# Mutations in a nanobody directed at a Pseudomonas CdiI domain protein

A largely helical surface that mixes leucine and methionine with lysine, glutamate and small polar residues poses a dual problem: a binder must bury nonpolar side chains without stranding polar groups away from water. Here that surface belonged to a CdiI immunity protein domain-containing protein from Pseudomonas, and the binder was a 118-residue nanobody. All structures and binding changes were computational predictions, not experimental observations.

Target sequence: MKNNYPELFQFFGCYFHQDWMCESSEPDDVVNLFVSESVPQTIEAVKKEILVLLMMSFGEEELREFLMDEMPCNYCYWLDWESAEAWLNHILEILSSDNVDLDEC

Starting nanobody: EVQLVESGGRLVRTGGSLRLSCAASGSTFEFDYGGWFRQAPGKEREVVALIHLPLGFSWHADFVKGRFTISRDNAKNTVYLQMNSLKPEDTAVYYCAATSEGGPRVYWGQGTQVTVSS

Computed backbone of the complex, before any changes:
């Protein structure tokens, strides 16, 4: 339910909008753009919601409906990823890279 | 067979502290996500805290923020929940949960009772 994931709703709506491919050729470029434009608190909020979503153990069909219909996400991840879980975990890895925290490492 | 075993639940007074532990029984498993959930009688199970085991990123529900801290010990393959400033509302059975990326299911412990008296 999107009401439980307001930061994911904003993230997918703003960055994976219906015309996202006009602005970026690769989905990872979209995620990196989000990182470059967002304050650390926003990035951490999105990371948190991805972790919560992944831990709830939804099936692939439920996650696909959530991403495609409720956010919505306009990237057809199944063309490139085995599952929504695999793609979401990949996003979490990108968001967890260096240069994105409240303190410098 | 993998089984998660919680320990550390007991009776404590309001304002007290308690640390819960969760360890996998049997051979080592590569879990990617860990967490603590709780369920009071007549209520739905609710998430308390989660941790991404490889990256170390953790999350805490708002109702425990500042009071509870989830952590991990890589050397022991153990997840902890440090509970401070306990309130009667924290009384519940606390469950450890874990899962792997691409795994078919969430593994649950049997639960450990935490009771906070006034």
């Amino acid at each position: 339910m999107k009401n439980n994931y307001p930061e994911l709703f904003q993230f997918f709506g703003c960055y994976f909008h219906q015309d996202w491919m006009c602005e970026s050729s690769e989905p990872d470029d979209v995620v990196n753009l989000f990182v470059s434009e967002s304050v650390p608190q926003t990035i951490e909020a999105v990371k948190k919601e991805i972790l919560v979503l992944l831990m709830m153990s939804f099936g692939e069909e439920e996650l696909r409906e959530f991403l495609m219909d409720e956010m919505p996400c306009n990237y057809c991840y199944w063309l490139d990823w085995e599952s929504a879980e695999a793609w979401l975990n990949h996003i979490l890895e990108i968001l967890s890279s260096d240069n994105v925290d409240l303190d410098e490492c | 067979e993998v089984q998660l075993v919680e320990s550390g639940g007991r009776l404590v007074r309001t304002g007290g502290s308690l640390r819960l532990s969760c360890a996998a029984s049997g051979s080592t498993f590569e879990f990617d996500y860990g967490g603590w959930f709780r369920q009071a009688p007549g209520k739905e199970r609710e998430v308390v805290a989660l941790i991404h085991l490889p990256l170390g990123f953790s999350w805490h529900a708002d109702f425990v923020k500042g009071r509870f801290t989830i952590s991990r010990d890589n050397a022991k393959n153990t997840v902890y929940l440090q509970m401070n400033s306990l309130k009667p509302e924290d009384t519940a059975v606390y469950y450890c949960a874990a899962t792997s990326e691409g795994g078919p299911r969430v593994y649950w412990g049997q639960g450990t009772q935490v009771t906070v008296s006034s």

Numbering was sequential along each chain. Each mutant was built from and compared with the incumbent, the best design at that point.

## G34M + P104R

G34M + P104R, in CDR1 and CDR3, was expected to weaken the complex. Neither the starting nanobody nor the mutant could be placed reliably on the target, so no contacts explained the loss.

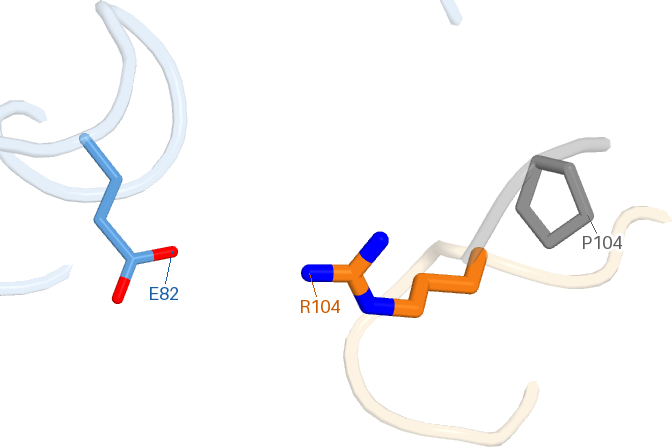
P104R near target Glu82, with the old side chain in gray, the new one in orange and target residues in blue. In every panel, a dashed line is a polar contact in that particular model; some don't hold up in repeat predictions, and the text doesn't count them.

## H52N + V106L

H52N + V106L yielded a binder predicted to be about equivalent to the incumbent and was not retained. It did adopt a defined pose: Asn52 in CDR2 hydrogen-bonded to target Asn89, while Leu106 in CDR3 lay against target Met55 and made a backbone hydrogen bond to target Ser57.

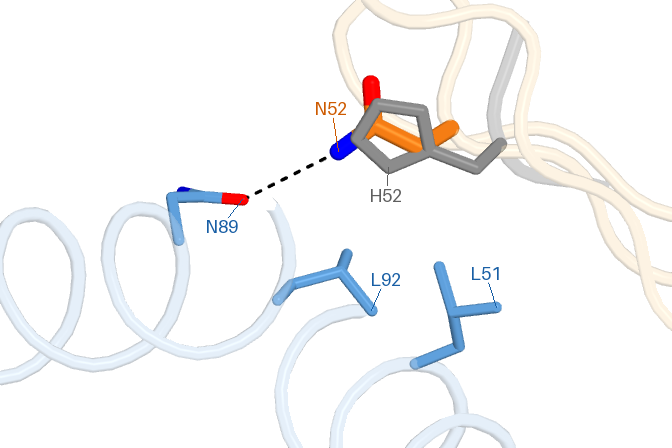
H52N with target Leu51, Asn89 and Leu92.

## H52A + G102E

With H52A + G102E, the modelled binder appeared to bind less tightly. The mutations removed a polar ring from CDR2 and added a charge to CDR3, but without a dependable pose for either design, the cause remained open.

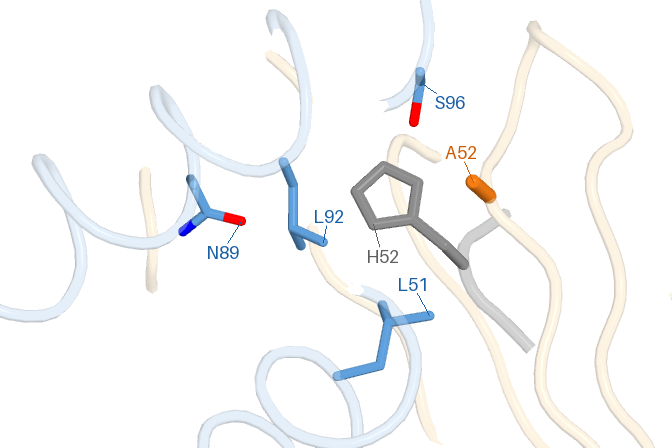
H52A with target Leu51, Asn89, Leu92 and Ser96.

## F57I + V106L

F57I + V106L was expected to strengthen the complex greatly and became the incumbent. The previously uncertain pose became defined, with Ile57 in CDR2 nestled against target Leu92, Glu93 and Ser96, and Leu106 just grazing target Met55 and Ser57. A compact branched side chain may have fitted that helix better than a phenyl ring, although neither mutation was tested alone.

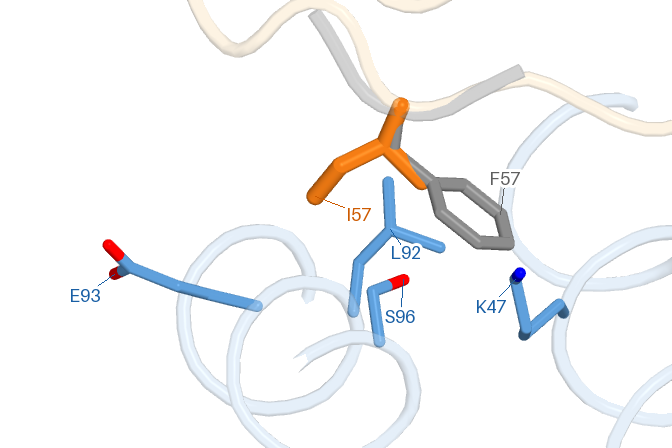
F57I with target Lys47, Leu92, Glu93 and Ser96, the old binder superposed on the new pose.

## L50V + T99Q

Applied to this binder, L50V + T99Q yielded far looser predicted binding. Leu50 in CDR2 had rested on target Leu51, while Thr99 in CDR3 had contacted target Met55 and hydrogen-bonded to target Ser57. The mutant lacked a reliable pose, perhaps because valine fell short or the longer glutamine misplaced its polar group.

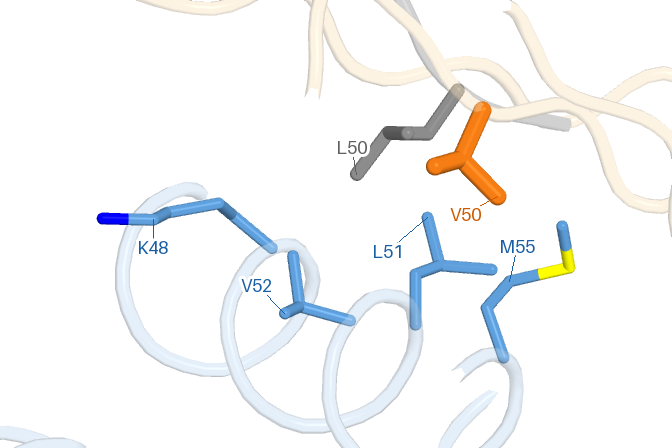
L50V with target Lys48, Leu51, Val52 and Met55.

## I57K + W59H

With I57K + W59H, the binder was predicted to bind much less tightly. In CDR2, Ile57 had covered target Leu92, Glu93 and Ser96, and Trp59 had lain against target Glu44 and Lys48. Both replacements were more polar, and reduced hydrophobic burial could explain why the pose became uncertain.

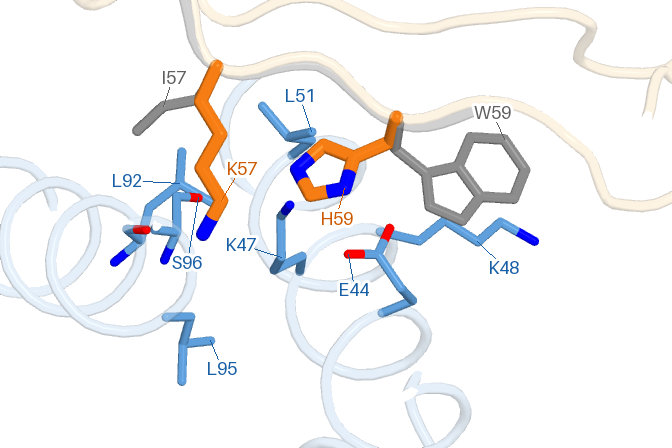
I57K + W59H superposed on the earlier pose, with target residues including Glu44, Lys48, Leu92 and Ser96.

## E30S + G34M

E30S + G34M, both in CDR1, was expected to weaken the complex. Position 30 made no persistent contact before or after, and Met34, like the glycine, only brushed target Met55. Binder Trp59 gained a hydrogen bond to the backbone of target Glu44, so the contacts did not account for the decline.

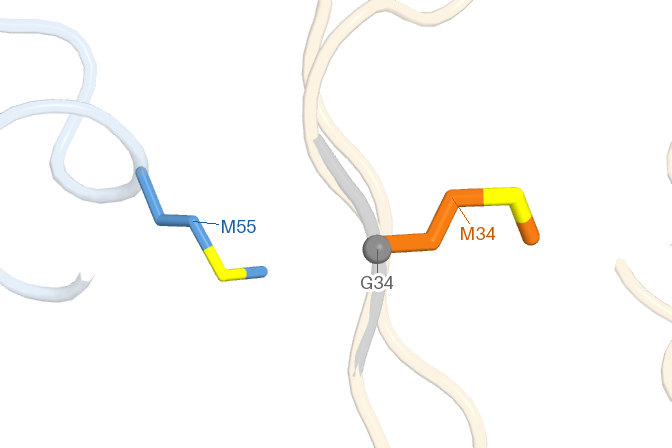
G34M beside target Met55.

## L55Y + A97P

L55Y + A97P yielded a looser binder in the prediction. Tyr55 in CDR2 kept leucine's contact with target Glu93, whereas Pro97 in CDR3 lost alanine's marginal contact with target Met55. Binder Phe37, Pro104 and Leu106 gained packing against target Met55, Phe58 and Met56, respectively, but binder Tyr33 lost its packing against target Glu85. This redistribution suggested an unfavorable shift of the interface.

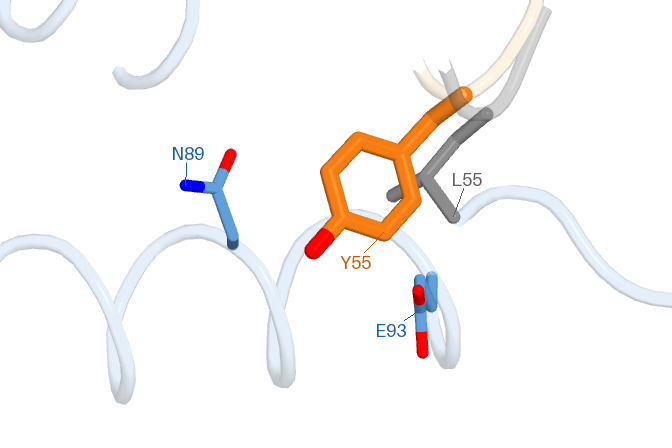
L55Y with target Asn89 and Glu93.

## H52N + S58T

With H52N + S58T, the modelled binder appeared to bind more tightly, and both CDR2 mutations were carried forward. Asn52 preserved the hydrogen bond to target Asn89 while giving up histidine's packing there. Thr58 lightly touched target Leu51 as well as Lys47, which serine had already grazed. A compact amide, an added methyl group or both may have improved the fit.

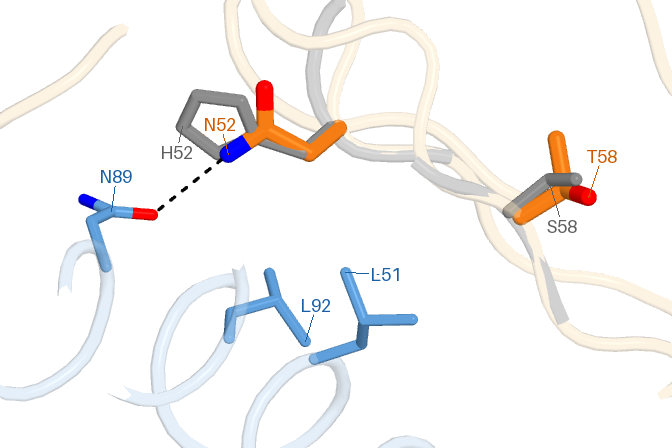
H52N + S58T with target Leu51, Asn89 and Leu92.

## L50F + T99V

L50F + T99V was expected to weaken the complex severely. Leu50 and Thr99 had sat against target Leu51 and Met55, respectively, but the mutant could not be positioned reliably. Phenylalanine may have crowded the site, or valine may have lacked a hydroxyl needed at position 99.

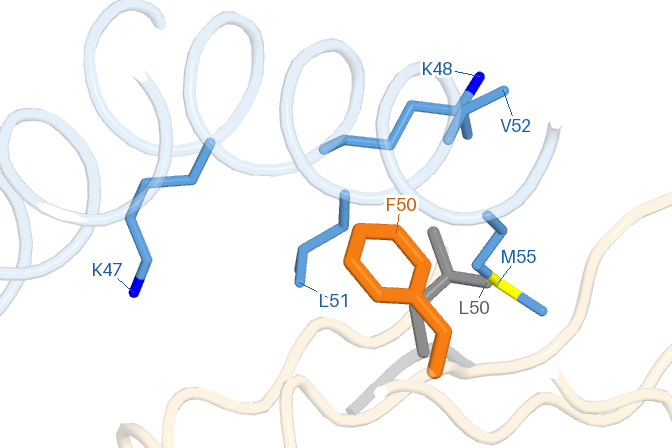
L50F superposed on the earlier pose, with target residues including Leu51, Val52 and Met55.

## L50Q + I57Y

L50Q + I57Y yielded a far looser predicted binder. The packing of Leu50 against target Leu51, and of Ile57 against target Leu92, Glu93 and Ser96, gave way to an uncertain pose. An amide was plausibly ill suited to the first patch, and a large aromatic ring to the second.

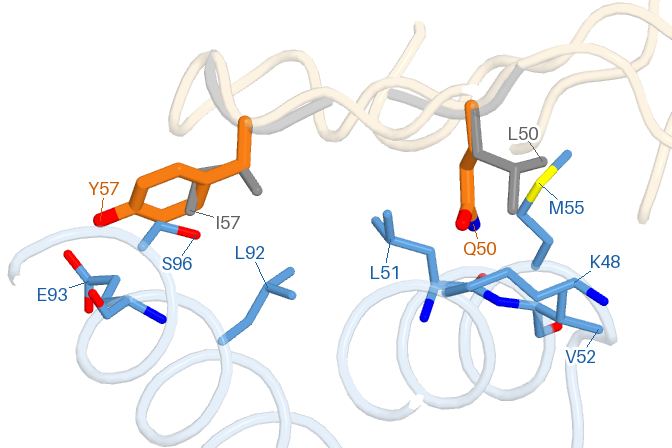
L50Q + I57Y superposed on the earlier pose, with target residues including Leu51, Met55, Leu92 and Glu93.

## L55K + W59R

With L55K + W59R, the binder was predicted to bind far less tightly. Leu55 had leaned on target Glu93, and Trp59 on target Glu44 and Lys48, but the mutant had no settled pose. The nearby glutamates might have attracted positive charges, yet these positions seemed to depend more on covering the target's aliphatic side-chain stems.

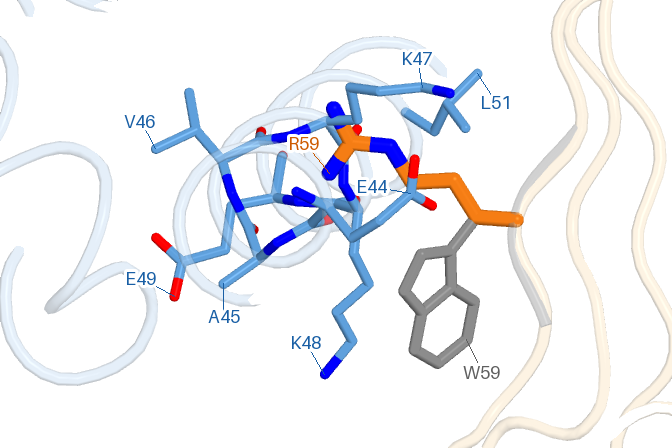
W59R superposed on the earlier pose, with target residues including Glu44, Lys47 and Lys48.

## G34N + L55H

G34N + L55H was expected to weaken the complex. Asn34 remained at the fringe of target Met55, while His55 kept the packing against target Glu93, hydrogen-bonded to it and also contacted target Asn89. The cost of burying polar groups or replacing glycine may have outweighed these gains.

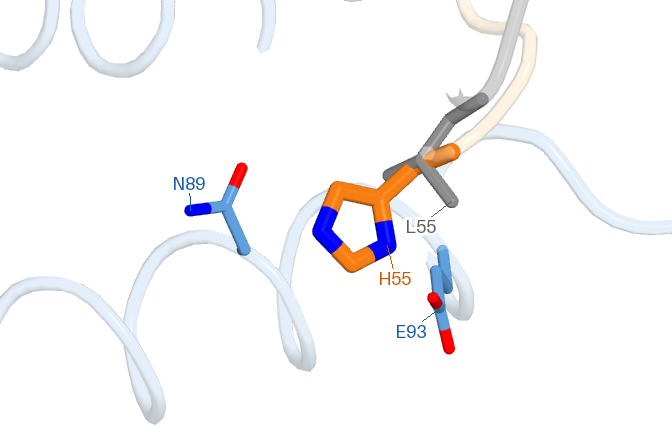
L55H with target Asn89 and Glu93.

## G34E + R105Q

Applied to the incumbent, G34E + R105Q yielded looser computed binding. Position 34 and CDR3 position 105 retained their glancing contacts with target Met55 and Ser57, respectively. Binder Ile57, however, lost its packing against target Glu93, suggesting an indirect effect.

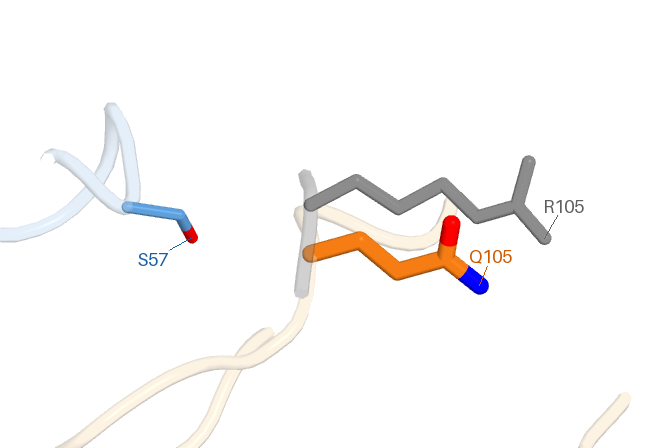
R105Q beside target Ser57.

## L50I + L106I

With L50I + L106I, the modelled binder appeared to bind much less tightly. Ile50 still met target Leu51 and added Val52, and Ile106 maintained leucine's packing against target Met55. Binder Tyr33 no longer packed against target Glu85. Branching nearer the backbone may have shifted the interface, though the contacts hardly explained so large a loss.

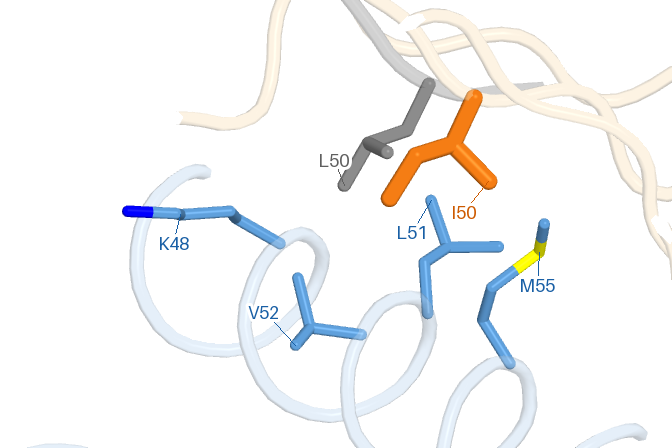
L50I with target Lys48, Leu51, Val52 and Met55.

## N52I + G103T

N52I + G103T was expected to weaken the complex greatly. Ile52 traded the hydrogen bond to target Asn89 for packing against target Leu51 and Leu92, while CDR3 position 103 still skimmed target Ser57. Binder Trp59 gained a hydrogen bond to the target Glu44 backbone, and binder Tyr33 lost packing against target Glu85. Added nonpolar contact apparently could not replace a polar partner for Asn89, although G103T may have contributed.

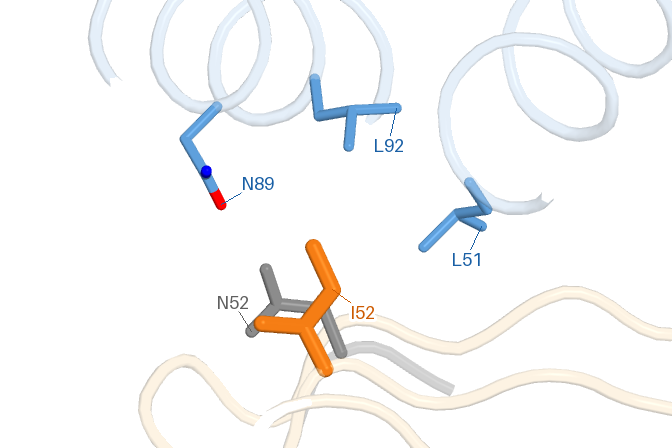
N52I with target Leu51, Asn89 and Leu92.

## Y33R + T99I

Y33R + T99I yielded a much looser predicted binder. Tyr33 in CDR1 had packed against target Leu54, Met55 and Glu85 and hydrogen-bonded to Glu85 and Asn89, while Thr99 had contacted target Met55. The mutant lacked a dependable pose. Arginine probably could not reproduce tyrosine's combination of ring and hydroxyl, and isoleucine also removed the hydroxyl at position 99.

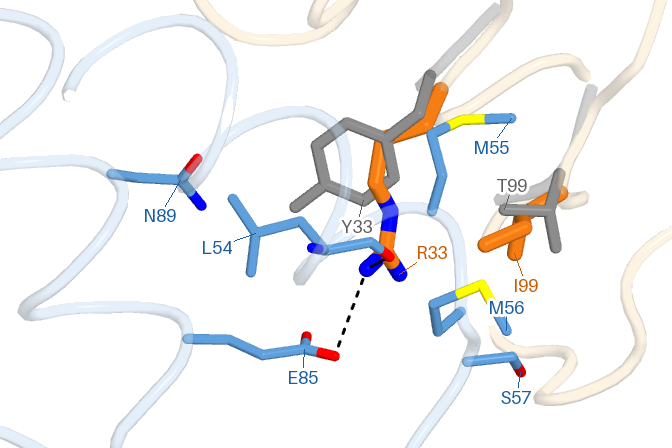
Y33R + T99I with target residues including Leu54, Met55, Glu85 and Asn89.

## L53V + P104R

With L53V + P104R, the binder was predicted to bind more tightly, and both mutations were retained. CDR2 position 53 made no lasting contact in either form. Arg104 grazed target Ser57, as proline had, and also Gly59 and Glu60, possibly gaining some charge attraction. Binder Leu50 gained packing against target Met55, although binder Asp32 approached the like-charged target Glu85. P104R had earlier fared worse alongside G34M, so any benefit from it was uncertain or depended on context.

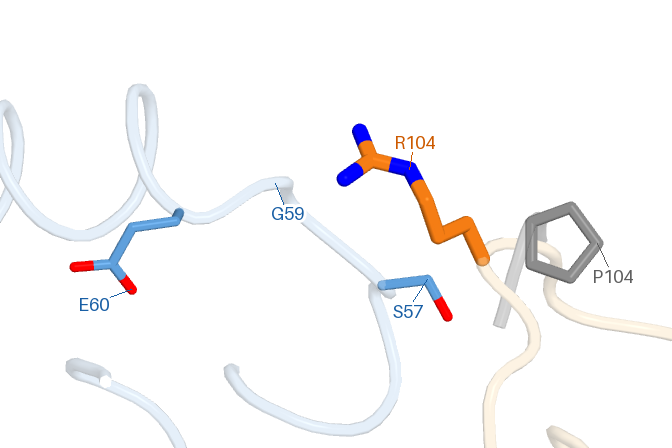
P104R with target Ser57, Gly59 and Glu60.

## H52N + L53V + F57I + S58T + P104R + V106L

This combination was the best design overall, with a confidently modelled interface and far stronger predicted binding than the start.

Final nanobody: EVQLVESGGRLVRTGGSLRLSCAASGSTFEFDYGGWFRQAPGKEREVVALINVPLGITWHADFVKGRFTISRDNAKNTVYLQMNSLKPEDTAVYYCAATSEGGRRLYWGQGTQVTVSS

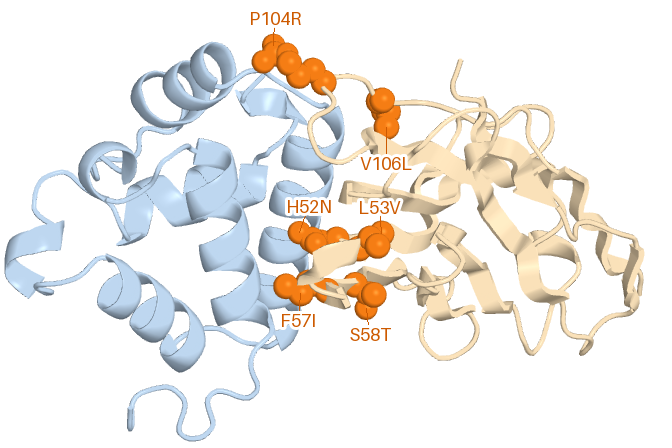
The final complex, with the target in pale blue, the binder in pale orange and side chains differing from the start as orange spheres.

The predictions favored nonpolar cover for target Leu51 and Met55. Binder Leu50 spanned both, and Phe37, Thr99 and Leu106 surrounded Met55. Target Glu85 and Asn89 were best served by hydrogen-bonding partners, with binder Tyr33 reaching both and the small amide of Asn52 reaching Asn89. Aliphatic binder Leu55 and Ile57 suited the helix around target Leu92 and Glu93. The broad ring of binder Trp59 covered target Glu44 and Lys48, beside a backbone hydrogen bond from binder Thr58 to target Lys47.

Because mutations came in pairs, individual preferences remained inferences. In the binder, the predictions disfavored enlarging Gly34, replacing Leu50 or Thr99 even conservatively, making position 52 nonpolar, placing an aromatic ring at 57, and putting positive charge at 33, 55, 57 or 59.